Student: The target is a MazF-family toxin from Lactobacillaceae: MKIENTDIVYAYVRFSDKSGGKSRPVLIFQMPGYPLIAYKITSRYDNKPDYLKRVFYEIKHWQEAGLRKKSWVDTAFKIDMNRLQIVSIFGQLHIEDVIGLRDFINQL

The starting nanobody is: QVQLQESGGGLVQPGGSLRLSCAASGDISSILFIGWYRQSPGKQRELVATISSSNYKYHVYSVKGRFTISRENAKNAWYLQMNSLKPEDTGVYYCHALDTRGRDSWGQGTQVTVSS

Folding the sequences together gives this model.
């Protein structure tokens, strides 16, 4: 299974303390000059405190990317690729969201 | 990283057609998106159309139905077919690639002028 920058995947994410893990949707993403990493994707936004909402990027074209509901990229929740076991590929982030996310991250 | 070269620009009357070409060399397999952008005098460069490595095509609203992005795999080339051209389509058209490492590559641009 080949994974590329901008892919949205379902992956088992190992906890950093190595006590186990949890499967979730993640975005495989690489900013220029930085390593390829994964970001957590969540559909739970409204109940988050404002300081967390400020780092959530709203995916505008979530359906085209293979997500089942409105979703956000949690840009503070970065996951090293070595913590992932890829289960399946949902799709690829839409180009407007690739550009939008890159701009969002650069303004933080 | 890839290198891009545009061709096919020119002067055309309103209602006319042009086909722009973008030839790529270098690390072609690293391309995730190819896009066409345009820049009119005094304005910022704006997205026109893109095609993804999985062949998903996207056209901005102002050109949808008139412009068509396509690719020719055998030639490592991408095209923008521009029909029903209007004076507001005048500008420099740039080919753009976004690669697997998140890097941008730009061509030199090709002038499109739509005028009587």
């Amino acid at each position: 299974m080949k994974i590329e920058n901008t892919d949205i995947v379902y992956a088992y994410v190992r906890f950093s303390d190595k006590s186990g893990g949890k499967s979730r949707p993640v975005l495989i993403f690489q900013m220029p000059g930085y390593p390829l990493i994964a970001y957590k994707i969540t559909s739970r936004y409204d109940n988050k405190p404002d300081y967390l909402k400020r780092v959530f990027y709203e995916i505008k074209h979530w359906q085209e990317a293979g997500l089942r509901k409105k979703s956000w990229v949690d840009t503070a929740f970065k996951i090293d690729m070595n913590r992932l076991q890829i289960v399946s590929i949902f799709g690829q982030l839409h180009i407007e969201d690739v550009i939008g996310l890159r701009d969002f991250i650069n303004q933080l | 990283q890839v290198q891009l070269q545009e061709s096919g620009g020119g002067l055309v009357q309103p209602g006319g057609s042009l086909r722009l070409s973008c030839a790529a060399s270098g690390d072609i397999s690293s391309i995730l998106f190819i896009g066409w952008y345009r820049q009119s005098p005094g304005k910022q460069r704006e997205l026109v159309a893109t095609i993804s490595s999985s062949n998903y095509k996207y056209h901005v609203y102002s050109v949808k139905g008139r412009f068509t992005i396509s690719r020719e795999n055998a030639k490592n080339a991408w095209y923008l077919q521009m029909n029903s051209l209007k004076p507001e389509d005048t500008g420099v058209y740039y080919c753009h690639a976004l690669d697997t490492r998140g890097r941008d590559s730009w061509g030199q641009g090709t002038q499109v002028t739509v005028s009587s």

How does it sit on the target?

Tutor: Every structure and binding outcome here comes from computation rather than measurement. Numbering is sequential along each chain, with no antibody scheme.

The binder's Phe33 in CDR1, Thr50 in CDR2 and Leu98 in CDR3 cover a hydrophobic patch formed by Ile95 and Val98 on a target helix. In CDR2, Ser54 hydrogen-bonds to target Gln92, Tyr56 rests against target Glu64 and His94, and Tyr58 meets target His94 and Glu96. In CDR3, Asp104 forms a salt bridge with target Arg102.

Student: What happens on changing the binder's tyrosine 56 to asparagine and tyrosine 58 to tryptophan?

Tutor: The pair is predicted to improve binding, so this candidate becomes the incumbent, the design that further changes build on. Trp58 gives up the tyrosine's hydrogen bond to target Glu96 and lies against target Glu64 and His94, taking over from Tyr56. Binder Asn56 and Ser52 now hydrogen-bond to target Gln92 in place of Ser54, and binder Leu98 reaches target Ile95. This comparison cannot credit either change separately.

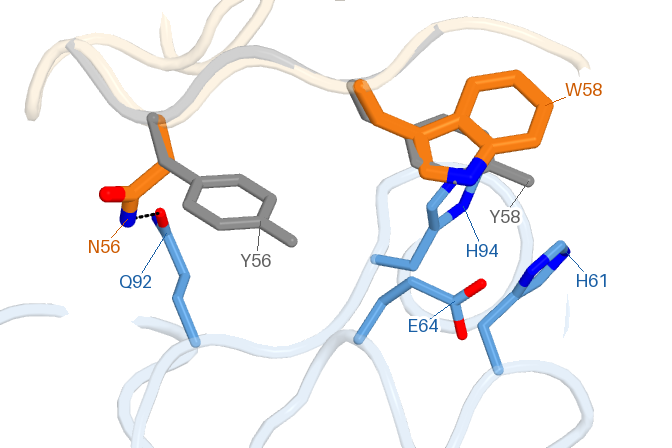
Tyrosine 56 to asparagine and tyrosine 58 to tryptophan near target Glu64, Gln92 and His94, with the old binder overlaid on the new pose, old side chains gray, new ones orange and target residues blue. Dashes in these pictures mark polar contacts in a single prediction; the text follows the consensus of the predictions, so the two can differ.

Student: What about serine 54 to threonine?

Tutor: That is expected to reduce affinity, and the incumbent stays. In the incumbent, Ser54 hydrogen-bonds to target Glu4, whereas threonine bonds to target Gln92. The added methyl group may steer the hydroxyl toward a less useful partner.

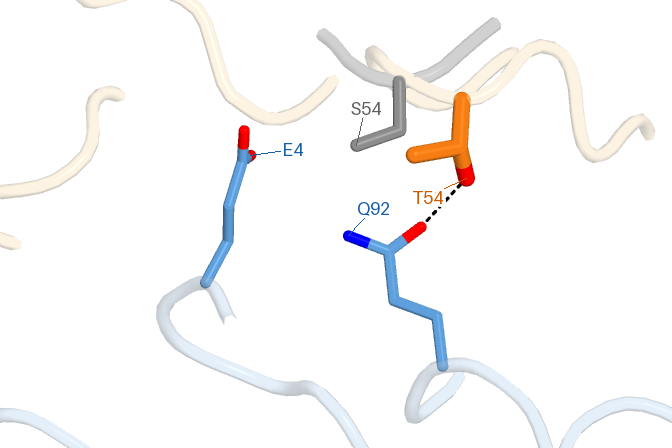
Serine 54 to threonine, beside target Glu4 and Gln92.

Student: And aspartate 104 to glutamate?

Tutor: Binding is predicted to improve, and the change is carried forward. Both side chains form a salt bridge with target Arg102. Glutamate's extra methylene may let the charges meet with less strain, though the contacts themselves show no difference.

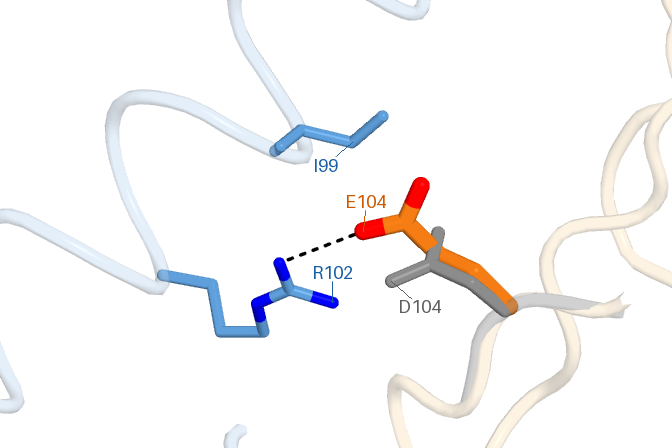
Aspartate 104 to glutamate, with target Ile99 and Arg102.

Student: How does serine 52 to tyrosine fare?

Tutor: It is predicted to impair binding severely, so serine remains. Ser52 hydrogen-bonds to target Gln92, but the tyrosine candidate cannot be placed reliably on the target. A large ring may not fit where that small hydroxyl sits.

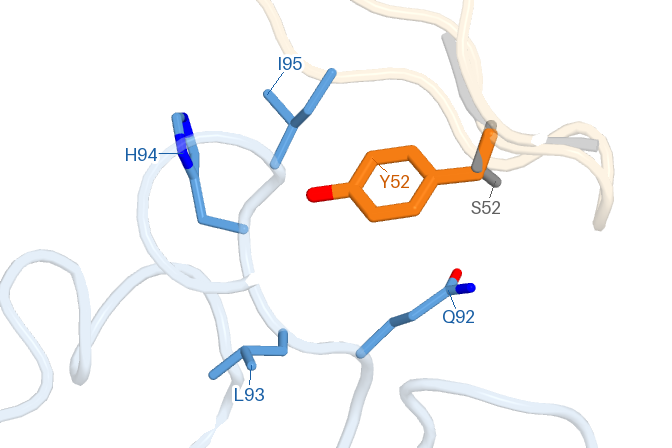
Serine 52 to tyrosine, near target Gln92, His94 and Ile95.

Student: What does phenylalanine 33 to methionine do?

Tutor: It is expected to reduce affinity greatly and is dropped. Phe33 lies against target Ile95 and Val98, while methionine yields no trustworthy bound arrangement. Methionine is hydrophobic too, so the patch may need the ring's flat, rigid shape.

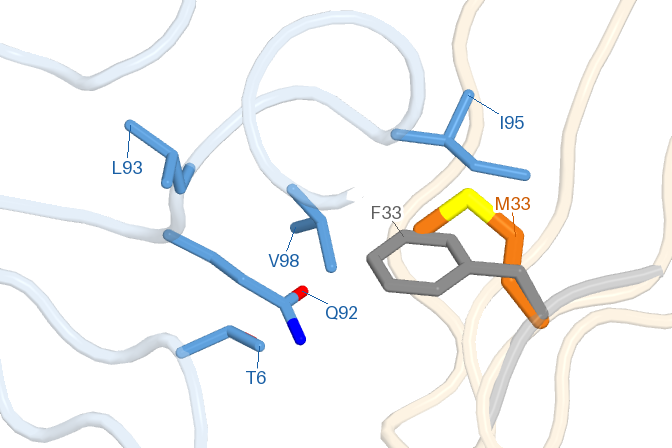
Phenylalanine 33 to methionine, overlaid on the earlier pose near target Ile95 and Val98.

Student: Suppose serine 52 to asparagine comes with arginine 101 to valine?

Tutor: Together they are predicted to impair binding sharply, and neither is kept. Asn52 retains the hydrogen bond to target Gln92 and presses against it, but binder Asn56 loses its own bond there, perhaps because the amides compete. Binder position 101 only grazes target Pro32, as arginine or valine. The loss cannot be assigned to either change alone.

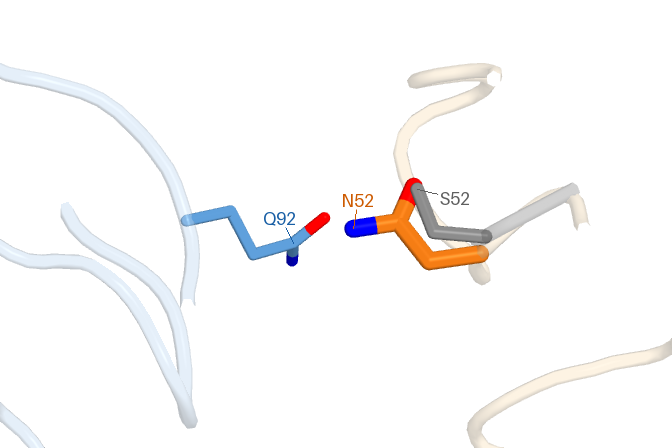
Serine 52 to asparagine, beside target Gln92.

Student: What about changing tryptophan 58 back to tyrosine?

Tutor: The reversal is expected to reduce affinity greatly, so Trp58 stays. Either ring contacts target Glu64 and His94, but the broader indole probably covers them more fully. This candidate isolates position 58 and supports a role for tryptophan, at least alongside binder Asn56.

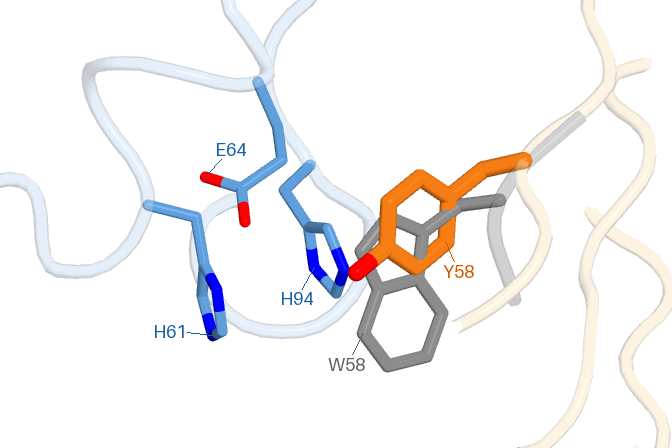
Tryptophan 58 to tyrosine, with target His61, Glu64 and His94.

Student: And phenylalanine 33 to tyrosine together with tryptophan 58 to tyrosine?

Tutor: This combination is predicted to impair binding severely, and the incumbent holds. Tyr33 still meets target Ile95 and Val98, adding hydrogen bonds to target Thr6 and the Leu93 backbone. Tyr58 keeps its ring contacts and bonds to the backbone of target Glu64 and Gln92. Such bonds may not repay the cost of taking polar groups out of water. Since Tyr58 alone does so poorly, the effect of Tyr33 is unclear.

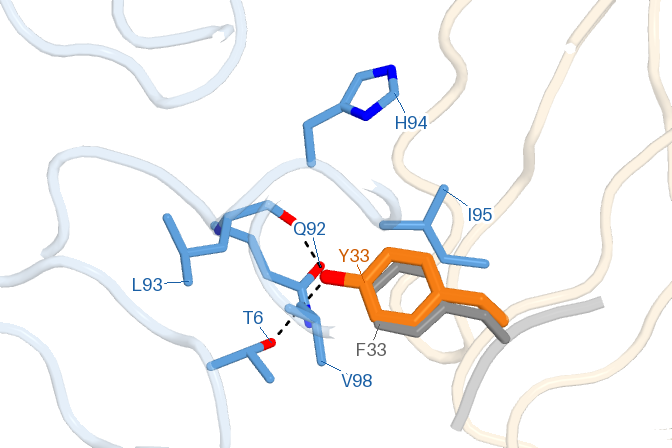
Phenylalanine 33 to tyrosine, among target Thr6, Leu93, Ile95 and Val98.

Student: What comes of arginine 101 to proline?

Tutor: Predicted binding is essentially unchanged, and the incumbent keeps arginine. Both residues merely brush target Pro32, which suggests that the charge and long side chain contribute little here.

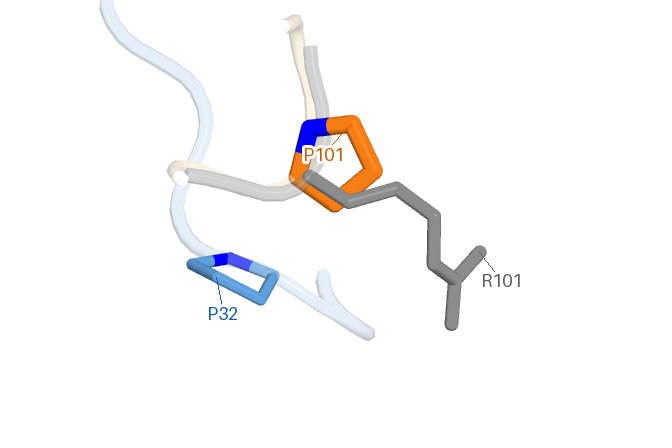
Arginine 101 to proline, next to target Pro32.

Student: How does serine 54 to threonine do now that the binder has Glu104?

Tutor: It is again predicted to impair binding and is set aside. Threonine touches target Glu4 but trades the hydrogen bond there for one to target Gln92. Binder Phe33 also gains contact with Gln92, apparently without making up the difference.

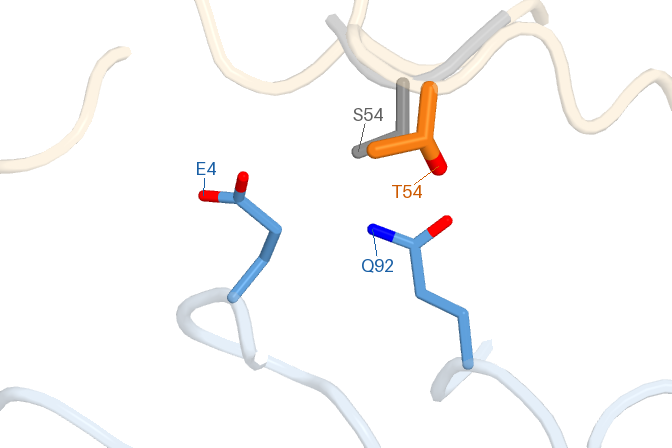
Serine 54 to threonine, with target Glu4 and Gln92.

Student: What about phenylalanine 33 to leucine?

Tutor: Leucine is expected to reduce affinity drastically, so phenylalanine stays. The ring's fit against target Ile95 and Val98 gives way to an uncertain placement of the whole binder. As with methionine, hydrophobicity alone seems insufficient.

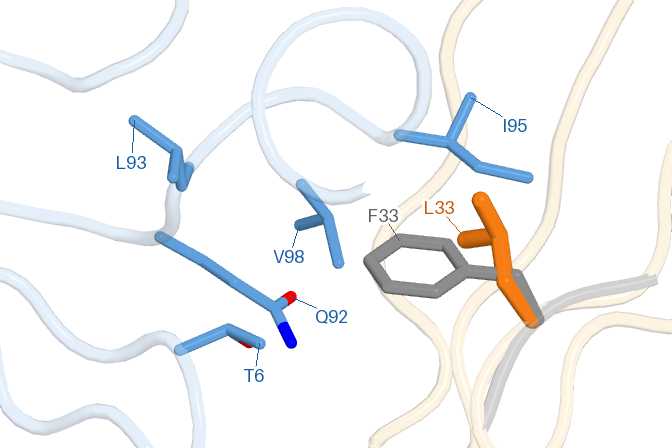
Phenylalanine 33 to leucine, superimposed on the earlier pose beside target Ile95 and Val98.

Student: And serine 52 to alanine?

Tutor: The change is predicted to impair binding and is not adopted. Without a hydroxyl, alanine cannot hydrogen-bond to target Gln92 and hardly reaches it. Binder Ser54 also switches from target Glu4 to Gln92, so Ser52 may help keep its neighbour on the preferred partner.

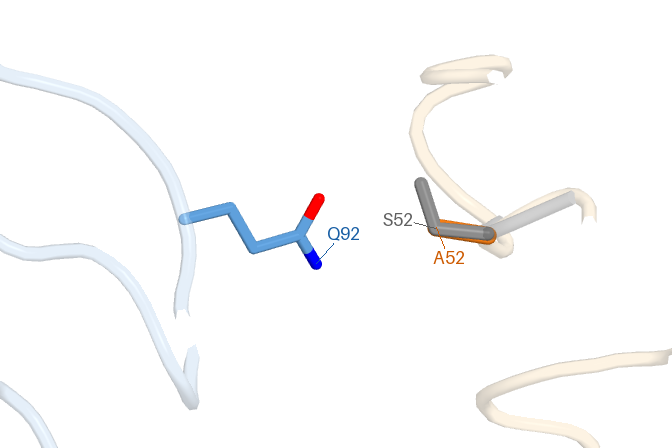
Serine 52 to alanine, beside target Gln92.

Student: What does serine 54 to alanine give?

Tutor: It is expected to reduce affinity, leaving the incumbent in place. The hydrogen bond to target Glu4 disappears, and only a faint contact with target Gln92 is left. Alanine and threonine both forfeit that bond, which suggests it is worth keeping.

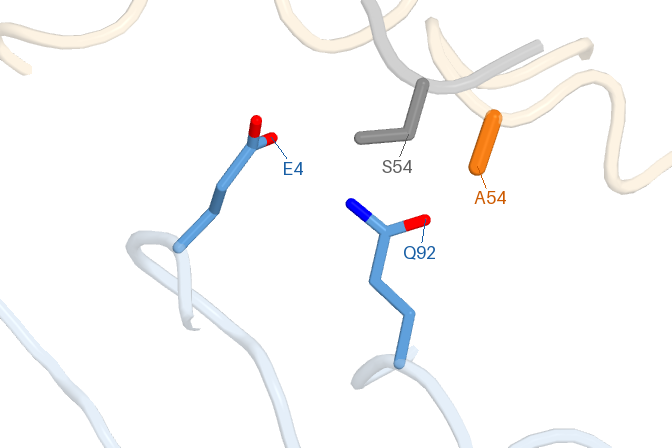
Serine 54 to alanine, near target Glu4 and Gln92.

Student: How about serine 52 to arginine?

Tutor: Arginine is predicted to impair binding, and serine is retained. The long side chain still bonds to target Gln92, lies against it, and adds hydrogen bonds to target Thr6 and the Asn5 backbone. However, binder Ser54 loses its bond to target Glu4. That loss, and the cost of confining a flexible charged group, may outweigh the additions.

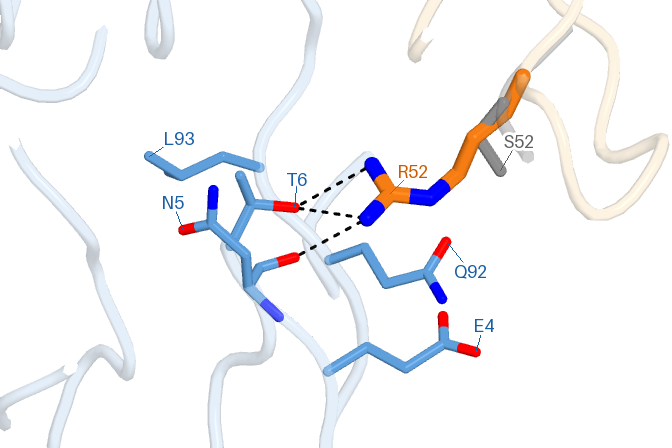
Serine 52 to arginine, among target Glu4, Asn5, Thr6 and Gln92.

Student: And phenylalanine 33 to serine?

Tutor: A large reduction in affinity is expected, and the candidate is discarded. No dependable pose emerges. A small polar side chain would presumably leave target Ile95 and Val98 without the cover that the ring provides.

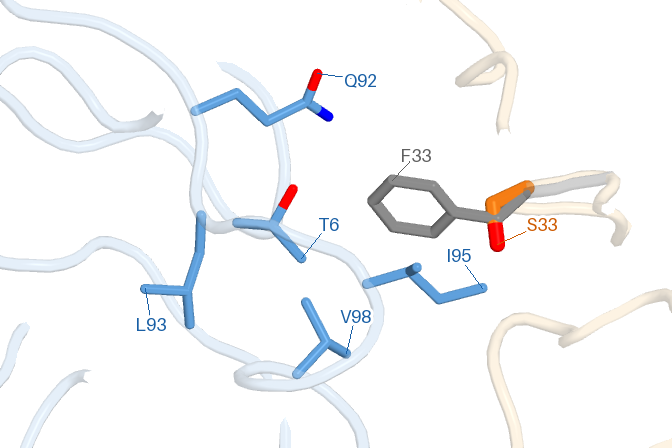
Phenylalanine 33 to serine, overlaid on the earlier pose near target Ile95 and Val98.

Student: What happens with serine 52 to histidine?

Tutor: It is predicted to impair binding greatly, so the incumbent stands. Histidine leans on target Gln92 but hydrogen-bonds to target Thr6 instead. Binder Leu32 gains contact with Thr6, and the bond to target Glu4 passes from binder Ser54 to Ser53. Since arginine is less damaging, size alone is no explanation; a rigid ring may be harder for this polar network to accommodate.

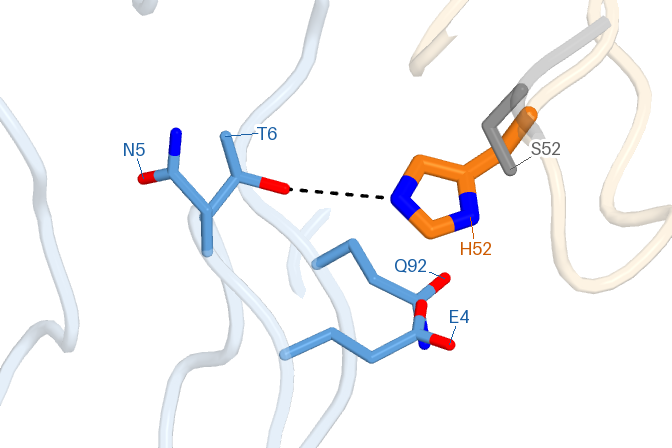
Serine 52 to histidine, with target Glu4, Thr6 and Gln92.

Student: What about the binder's glycine 102 to leucine?

Tutor: This is expected to enhance affinity greatly, and the candidate becomes the incumbent. Glycine offers only a backbone hydrogen bond to the target's Arg102. Leucine preserves it and settles against target Phe29, Pro32 and Arg102, while binder Phe33 gains contact with target Gln92. The two target rings and the arginine's hydrocarbon stem offer nonpolar surface, and burying it probably explains the gain.

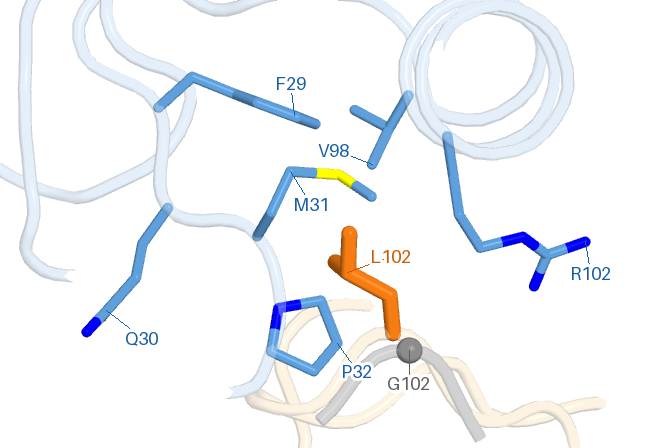
Binder glycine 102 to leucine, among target Phe29, Pro32 and Arg102.

Student: Which design comes out best overall?

Tutor: The one that combines tyrosine 56 to asparagine, tyrosine 58 to tryptophan, glycine 102 to leucine and aspartate 104 to glutamate. It is predicted to bind far better than the starting nanobody, and its interface is modelled with confidence.

Its sequence is: QVQLQESGGGLVQPGGSLRLSCAASGDISSILFIGWYRQSPGKQRELVATISSSNNKWHVYSVKGRFTISRENAKNAWYLQMNSLKPEDTGVYYCHALDTRLRESWGQGTQVTVSS

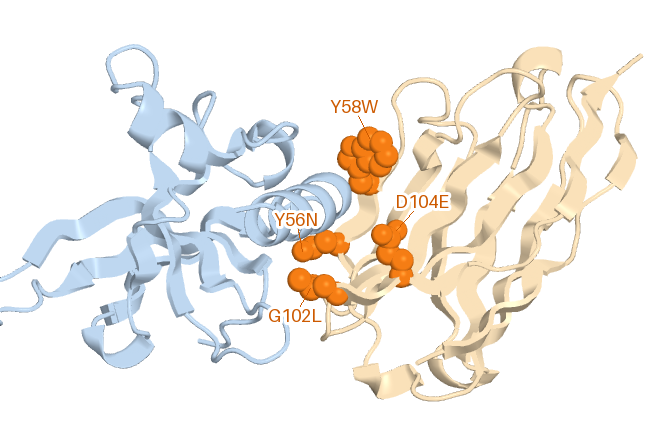
The whole final complex, with the target pale blue, the binder pale orange and side chains that differ from the start as orange spheres.

Student: So what does this target want from a binder?

Tutor: The predictions favor a hydrophobic centre over target Ile95, Val98 and Ile99, supplied by binder Phe33, Thr50 and Leu98. On one side they favor a broad aromatic residue, Trp58, against target Glu64 and His94. On the other they favor a nonpolar side chain, Leu102, against target Phe29 and Pro32, with glutamate preferred over aspartate at binder position 104 to pair with target Arg102.

At the polar edge they favor small hydrogen-bonding residues: binder Ser52 and Asn56 for target Gln92, and binder Ser54 for target Glu4, although Asn56 is never assessed alone. Binder position 101 appears less demanding, since it tolerates proline.

They argue against replacing the binder's Phe33 with a nonaromatic residue, shrinking Trp58 to tyrosine, and enlarging Ser52 or Ser54 or removing their hydroxyls. Extra hydrogen bonds do not guarantee better predicted binding here. The predictions favor covering more nonpolar surface while leaving the existing polar network intact.